Scientist: The target is aspartate 1-decarboxylase from Bacteroidota: MKNYIHVLKSKIHRATVTQAELDYFGSITIDKNLMDATDIKPFEKVLITNMRNGARLETYALEGTPGTGEICMNGPSAHLVSPEDEILIMTFAMIPEEMASNHIPKVIFPADRNTRWDVYESQYH

The starting binder is a nanobody: EVQLVESGGGLVQAGGSLRLSCVASGIILGNNALAWYRQPPGNERDWVATIKGDDTYYADSVKGRFTVSRDNAKNTLYLQMNSLEPEDTATYYCWDFKNRIWGQGTLVTVSS

Where do they meet, numbering each chain sequentially rather than by an antibody scheme?

Colleague: The structures and binding effects here are all predicted, not measured. The site centres on the target's T65–T68 loop, with E63 on a strand and K32 and N33 on a helix. Each variant is built on, and compared with, the best design so far, the template.

Scientist: What about Y57T with F97M? In the binder's CDR2, Y57 lies against target G67 and T68; in CDR3, F97 covers target E63 through P66.

Colleague: The variant comes out far behind in the prediction, with no reliable pose. Losing either ring could be responsible.

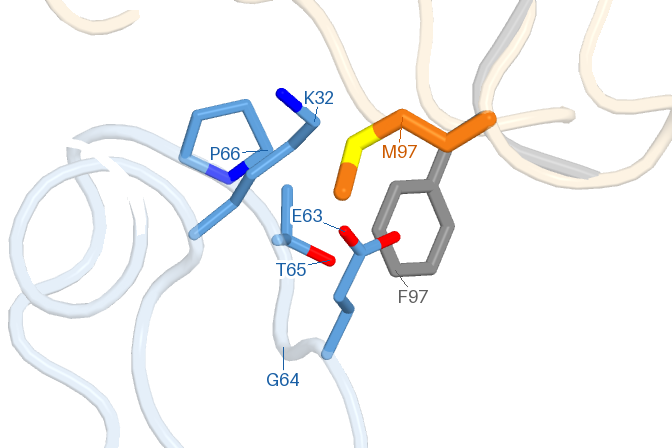
F97M is overlaid on the template's pose near target K32 and E63–P66, with the old side chain gray, the new orange and target residues blue. These views use one predicted model apiece and draw its polar contacts as dashes; the text counts only contacts that most of the models share.

Scientist: And K52R with F97Y? Binder K52, in CDR2, hydrogen-bonds to target T65, which F97 also touches.

Colleague: Predicted affinity is much lower. The binder's placement is uncertain, so contacts cannot explain why such conservative replacements cost so much.

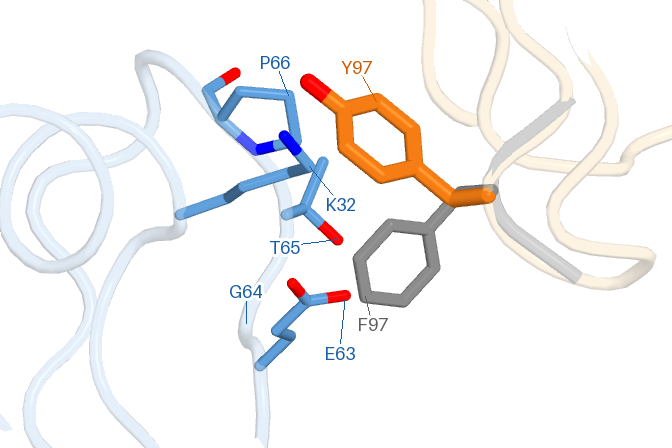
F97Y is overlaid on the template's pose near target K32 and E63–P66.

Scientist: Suppose K52R, by target T65, comes with Y57F, by G67 and T68?

Colleague: The prediction is about level. R52 keeps the hydrogen bond and adds a salt bridge to target E70, while F57 packs as tyrosine does. The tyrosine's hydroxyl seems dispensable, and F97Y becomes the likelier culprit in the previous variant.

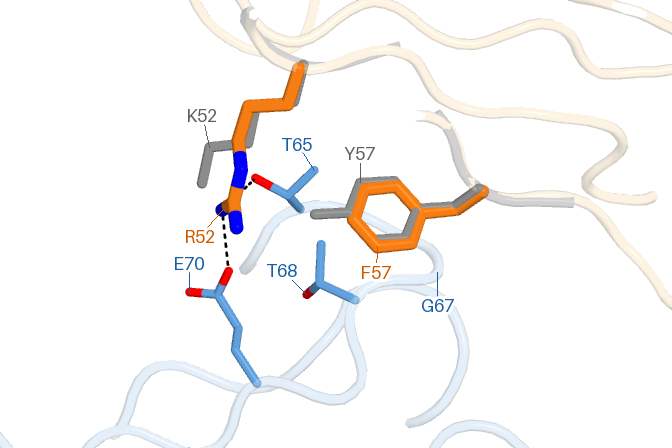
K52R and Y57F appear with target T65, G67, T68 and E70.

Scientist: What of Y57H, on that same loop, with R100Y? Binder R100, in CDR3, forms a salt bridge with target E63.

Colleague: By the model, this is far less likely to bind, and no clear pose emerges. The smaller, more polar ring at 57 or the lost charge at 100 may be why.

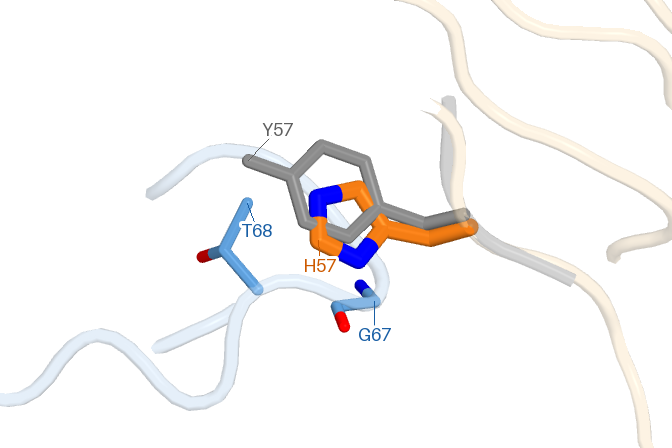
Y57H appears with target G67 and T68.

Scientist: And A35V with F97S? Binder A35, in CDR1, only grazes target P66, while F97 spans E63 through P66.

Colleague: This comes out ahead in the prediction and becomes the template. V35 rests against P66, and S97 makes no lasting contact. Valine's extra methyl groups plausibly suit the nonpolar proline ring, though neither replacement can be credited alone.

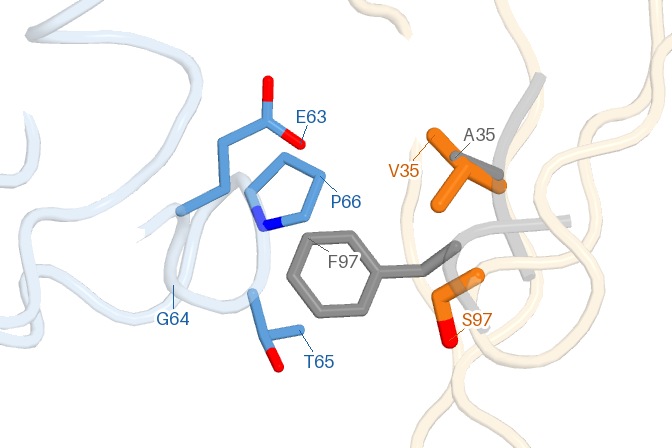
A35V and F97S appear with target E63–P66.

Scientist: From there, what about Y57D with W95E? Y57 still meets target G67 and T68, and binder W95, in CDR3, lies against target K32.

Colleague: The modelled interaction gets much weaker, with no dependable pose. An acid could in principle pair with K32, but probably cannot make up for two lost aromatic surfaces.

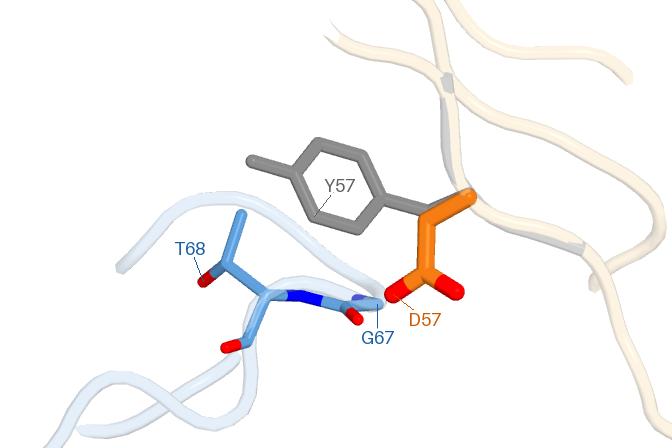
Y57D is overlaid on the template's pose beside target G67 and T68.

Scientist: And Y57Q with R100E, changing the ring on that loop and the partner of target E63?

Colleague: Predicted affinity falls sharply. The binder sits differently, with Q57 touching target G67 and T115, and E100 holding no steady contact. Repulsion from E63 may contribute.

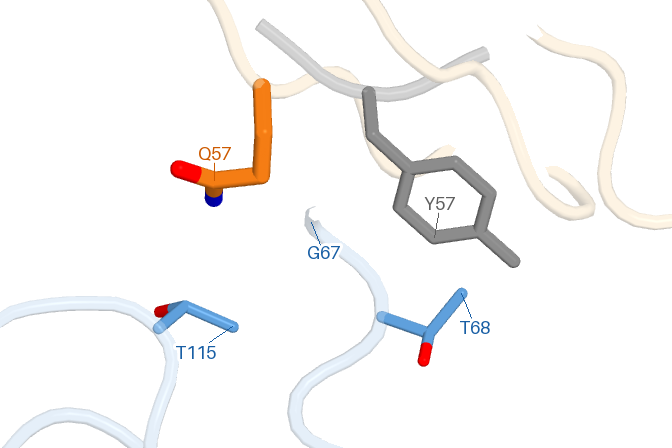
Y57Q appears with target G67, T68 and T115.

Scientist: How about Y57E with W95Y, replacing the rings against the target's loop and K32?

Colleague: It falls far behind in the prediction and has no convincing pose. Position 95 stays aromatic, which casts suspicion on the acid at 57, although tyrosine may also be a poor substitute for tryptophan.

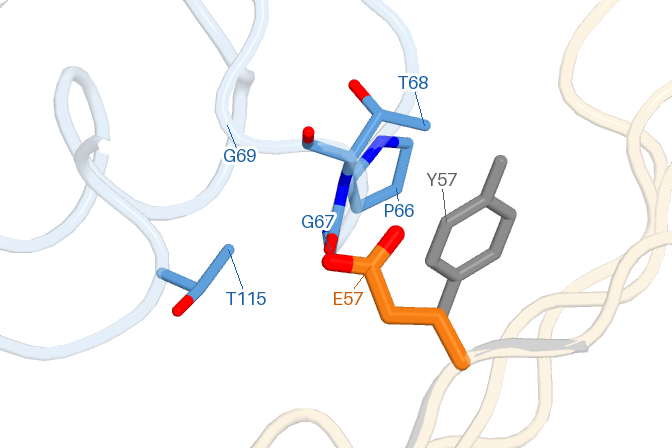
Y57E is overlaid on the template's pose near target P66–G69 and T115.

Scientist: And T50Y with Y57H? Binder T50, in CDR2, hydrogen-bonds to the backbone of target P66, next to where Y57 rests.

Colleague: Binding is much less likely, by the model, and the pose is unresolved. Tyrosine may be too bulky at 50, but histidine at 57 is also suspect.

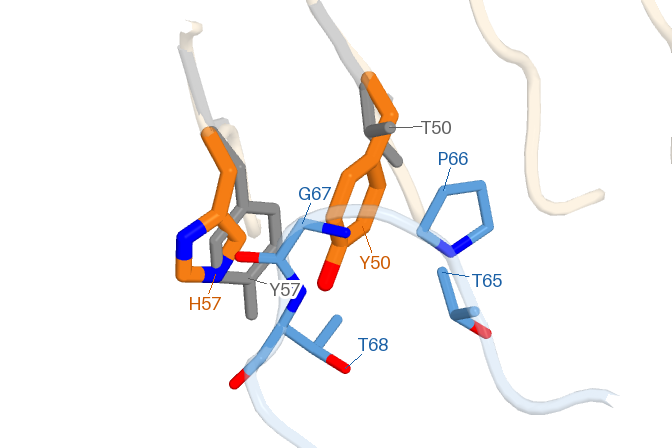
T50Y and Y57H are overlaid on the template's pose along target T65–T68.

Scientist: What about K52R with Y57N, where the old residues touch target T65, G67 and T68?

Colleague: The modelled interaction weakens greatly, leaving no trustworthy pose. Since K52R is tolerated alongside F57, losing the ring is the likelier cause.

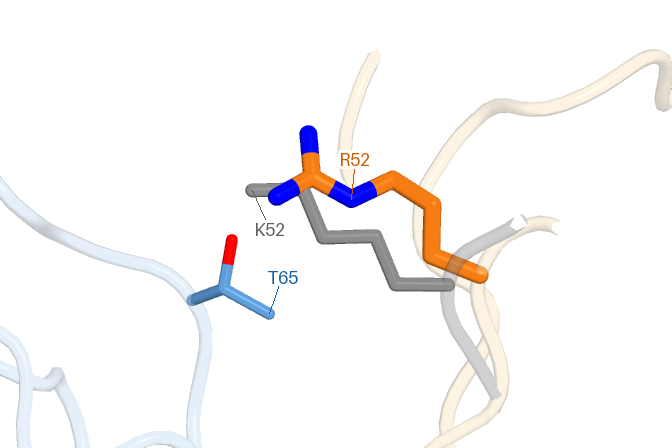
K52R is overlaid on the template's pose beside target T65.

Scientist: And K52R with R100G, at the contacts with target T65 and E63?

Colleague: Predicted affinity is essentially unchanged, so the template stays. R52 hydrogen-bonds to T65 and pairs with target E70, while G100 has no stable contact. One salt bridge may offset the loss of another.

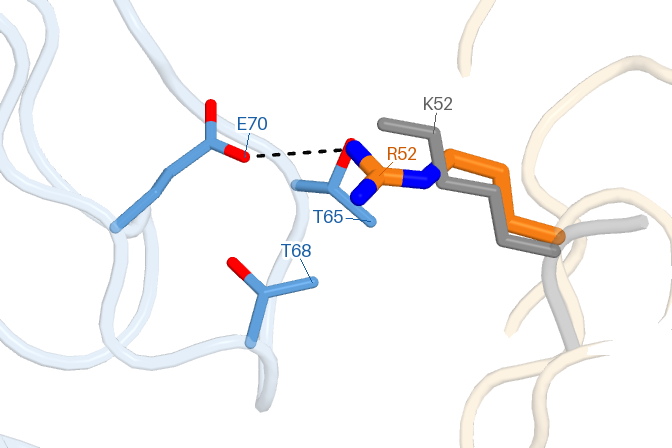
K52R appears with target T65, T68 and E70.

Scientist: What happens with T50I and Y57N, at the hydrogen bond to target P66 and the packing beside it?

Colleague: The pair comes out far behind in the prediction, without a reliable pose. Isoleucine has no hydroxyl and asparagine no ring, so both holds on the loop may suffer.

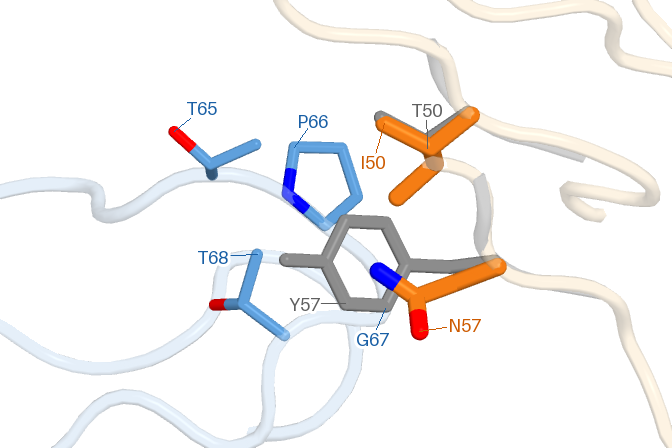
T50I and Y57N are overlaid on the template's pose along target T65–T68.

Scientist: And V35R with K52R, where valine meets target P66 and lysine meets T65?

Colleague: Predicted affinity is far lower, and the placement is uncertain. With K52R tolerated elsewhere, the likely trouble is a long, charged side chain at 35 crowding the proline.

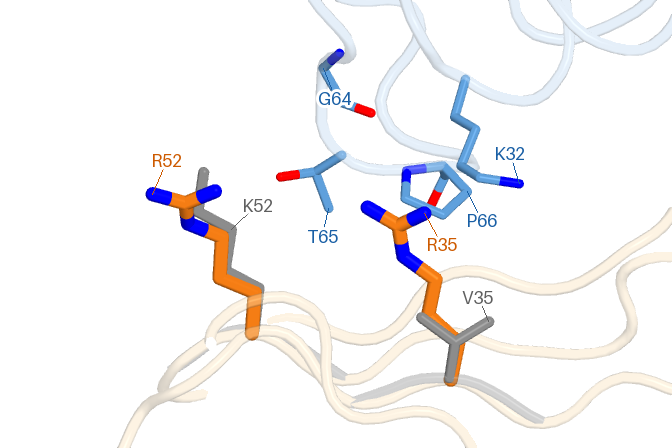
V35R and K52R are overlaid on the template's pose near target K32 and G64–P66.

Scientist: What about V35F with R100Y, at the contacts with target P66 and E63?

Colleague: The model makes binding much less likely and settles on no pose. Phenylalanine may overfill valine's space, and the charge at 100 is gone too.

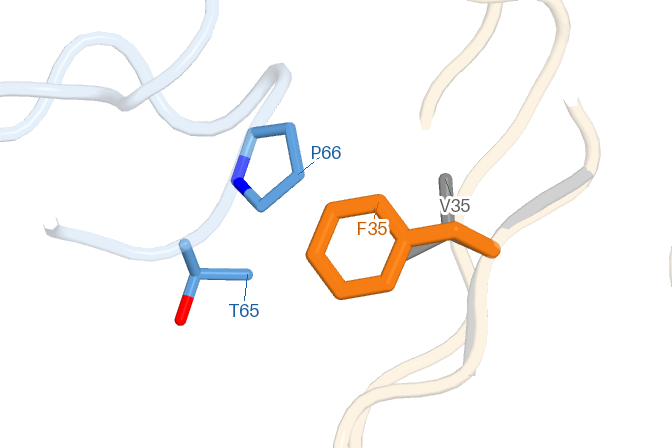
V35F is overlaid on the template's pose beside target T65 and P66.

Scientist: Suppose R100Y, opposite target E63, comes with K52Y, against T65?

Colleague: The modelled interaction gets weaker. Y52 still lies against T65, but Y100 only brushes E63. Removing two positive charges near target acids probably hurts. The milder loss suggests V35F adds its own penalty in the previous variant.

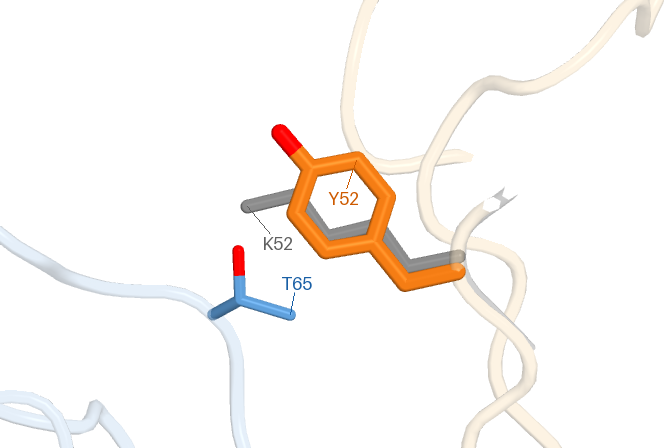
K52Y appears with target T65.

Scientist: And T50K with Y57S, replacing the hydroxyl at target P66 and the ring over G67 and T68?

Colleague: Predicted affinity drops steeply, with no clear pose. Lysine may be too long for its spot, and serine too small to cover the loop.

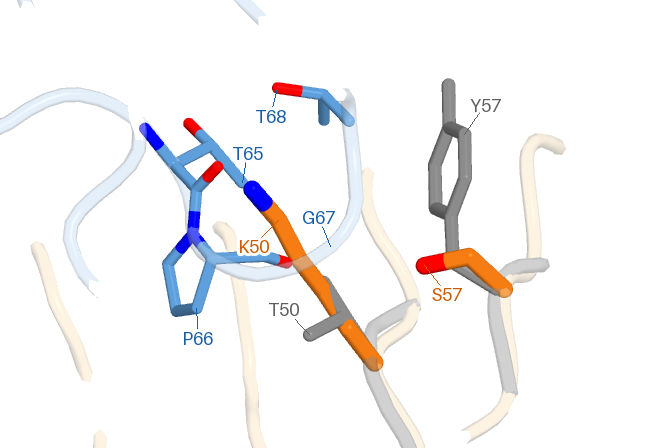
T50K and Y57S are overlaid on the template's pose along target T65–T68.

Scientist: How about V35T with Y57L, where the old residues cover target P66 through T68?

Colleague: That lands far behind in the prediction, with no dependable pose. Threonine is about valine's size, so its polarity may matter, as may the missing ring at 57.

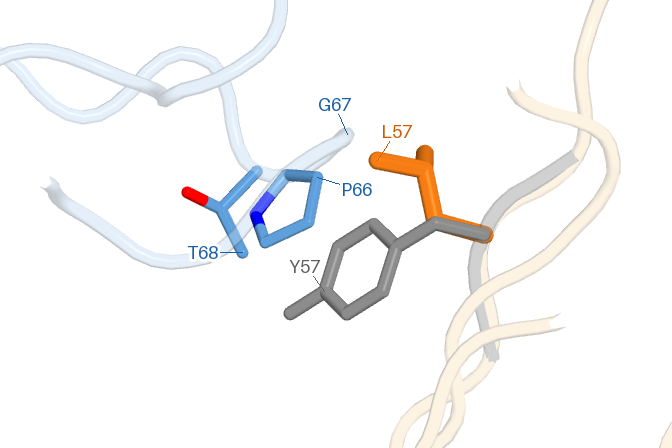
Y57L is overlaid on the template's pose beside target P66–T68.

Scientist: And T50S with R100K, at the hydrogen bond to target P66 and the salt bridge to E63?

Colleague: Predicted affinity is higher, and both replacements enter the template. Both contacts persist, while binder Y37 gains a hydrogen bond to target K32 and binder K52 a salt bridge to target E70. Trimmer side chains with the same chemistry may let the surfaces settle together, though the two effects cannot be separated.

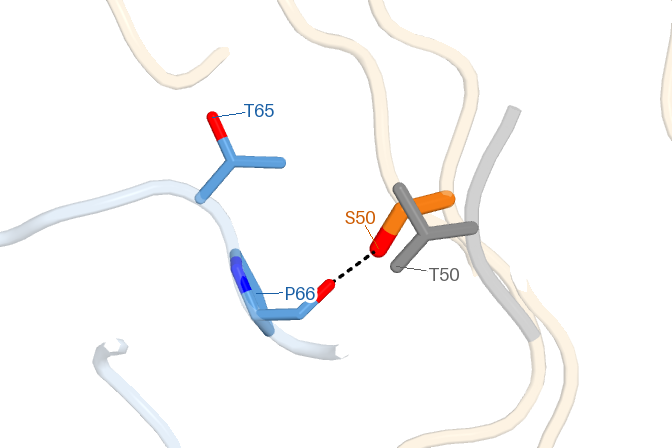
T50S appears with target T65 and P66.

Scientist: What about Y57L with K100N, at the packing against target G67 and T68 and the bridge to E63?

Colleague: The modelled interaction is weaker. L57 keeps both loop contacts, but N100 has no steady partner, and binder Y37 loses its bond to target K32. The lost charge is a plausible cause, though leucine may contribute.

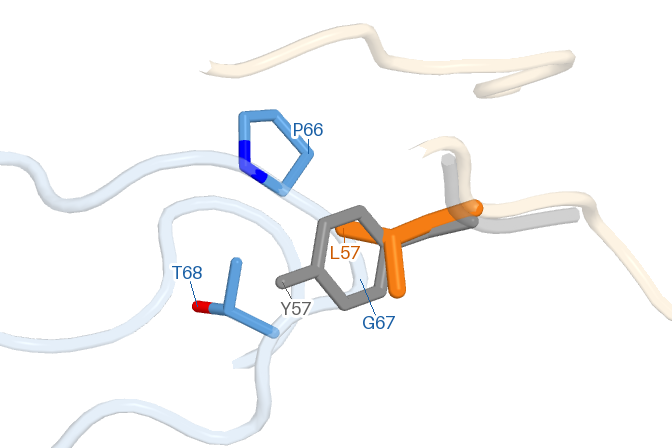
Y57L appears with target P66–T68.

Scientist: Which design is best overall?

Colleague: The one carrying A35V, T50S, F97S and R100K: EVQLVESGGGLVQAGGSLRLSCVASGIILGNNALVWYRQPPGNERDWVASIKGDDTYYADSVKGRFTVSRDNAKNTLYLQMNSLEPEDTATYYCWDSKNKIWGQGTLVTVSS

It comes out far ahead of the start in the prediction, with moderate confidence in its interface.

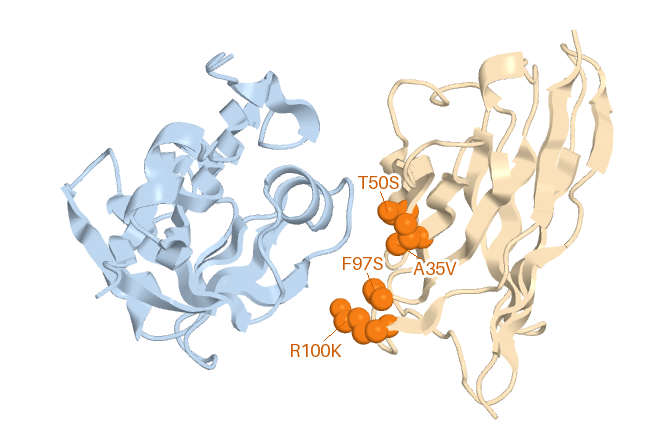
The final complex has the target in pale blue, the binder in pale orange and side chains changed from the start as orange spheres.

Scientist: So what does this target want from a binder?

Colleague: The predictions favor a close fit around its loop: a compact nonpolar residue at binder 35 against target P66, a small hydroxyl side chain at 50 for that proline's backbone, and tyrosine or phenylalanine at 57 over target G67 and T68. With valine at 35, position 97 needs no ring.

They also favor positive charges at binder 52 and 100, facing target E70 and E63, although the charge at 100 can go when 52 is arginine. In the best design, binder W47 covers target N33, P66 and G67, binder W95 and Y37 meet target K32, and binder D60 pairs with target R116.

They disfavor bulk at 35 or 50, small or polar substitutes at 57, and acids at 95 or 100. Because the replacements all come in pairs, each single-position preference remains an inference.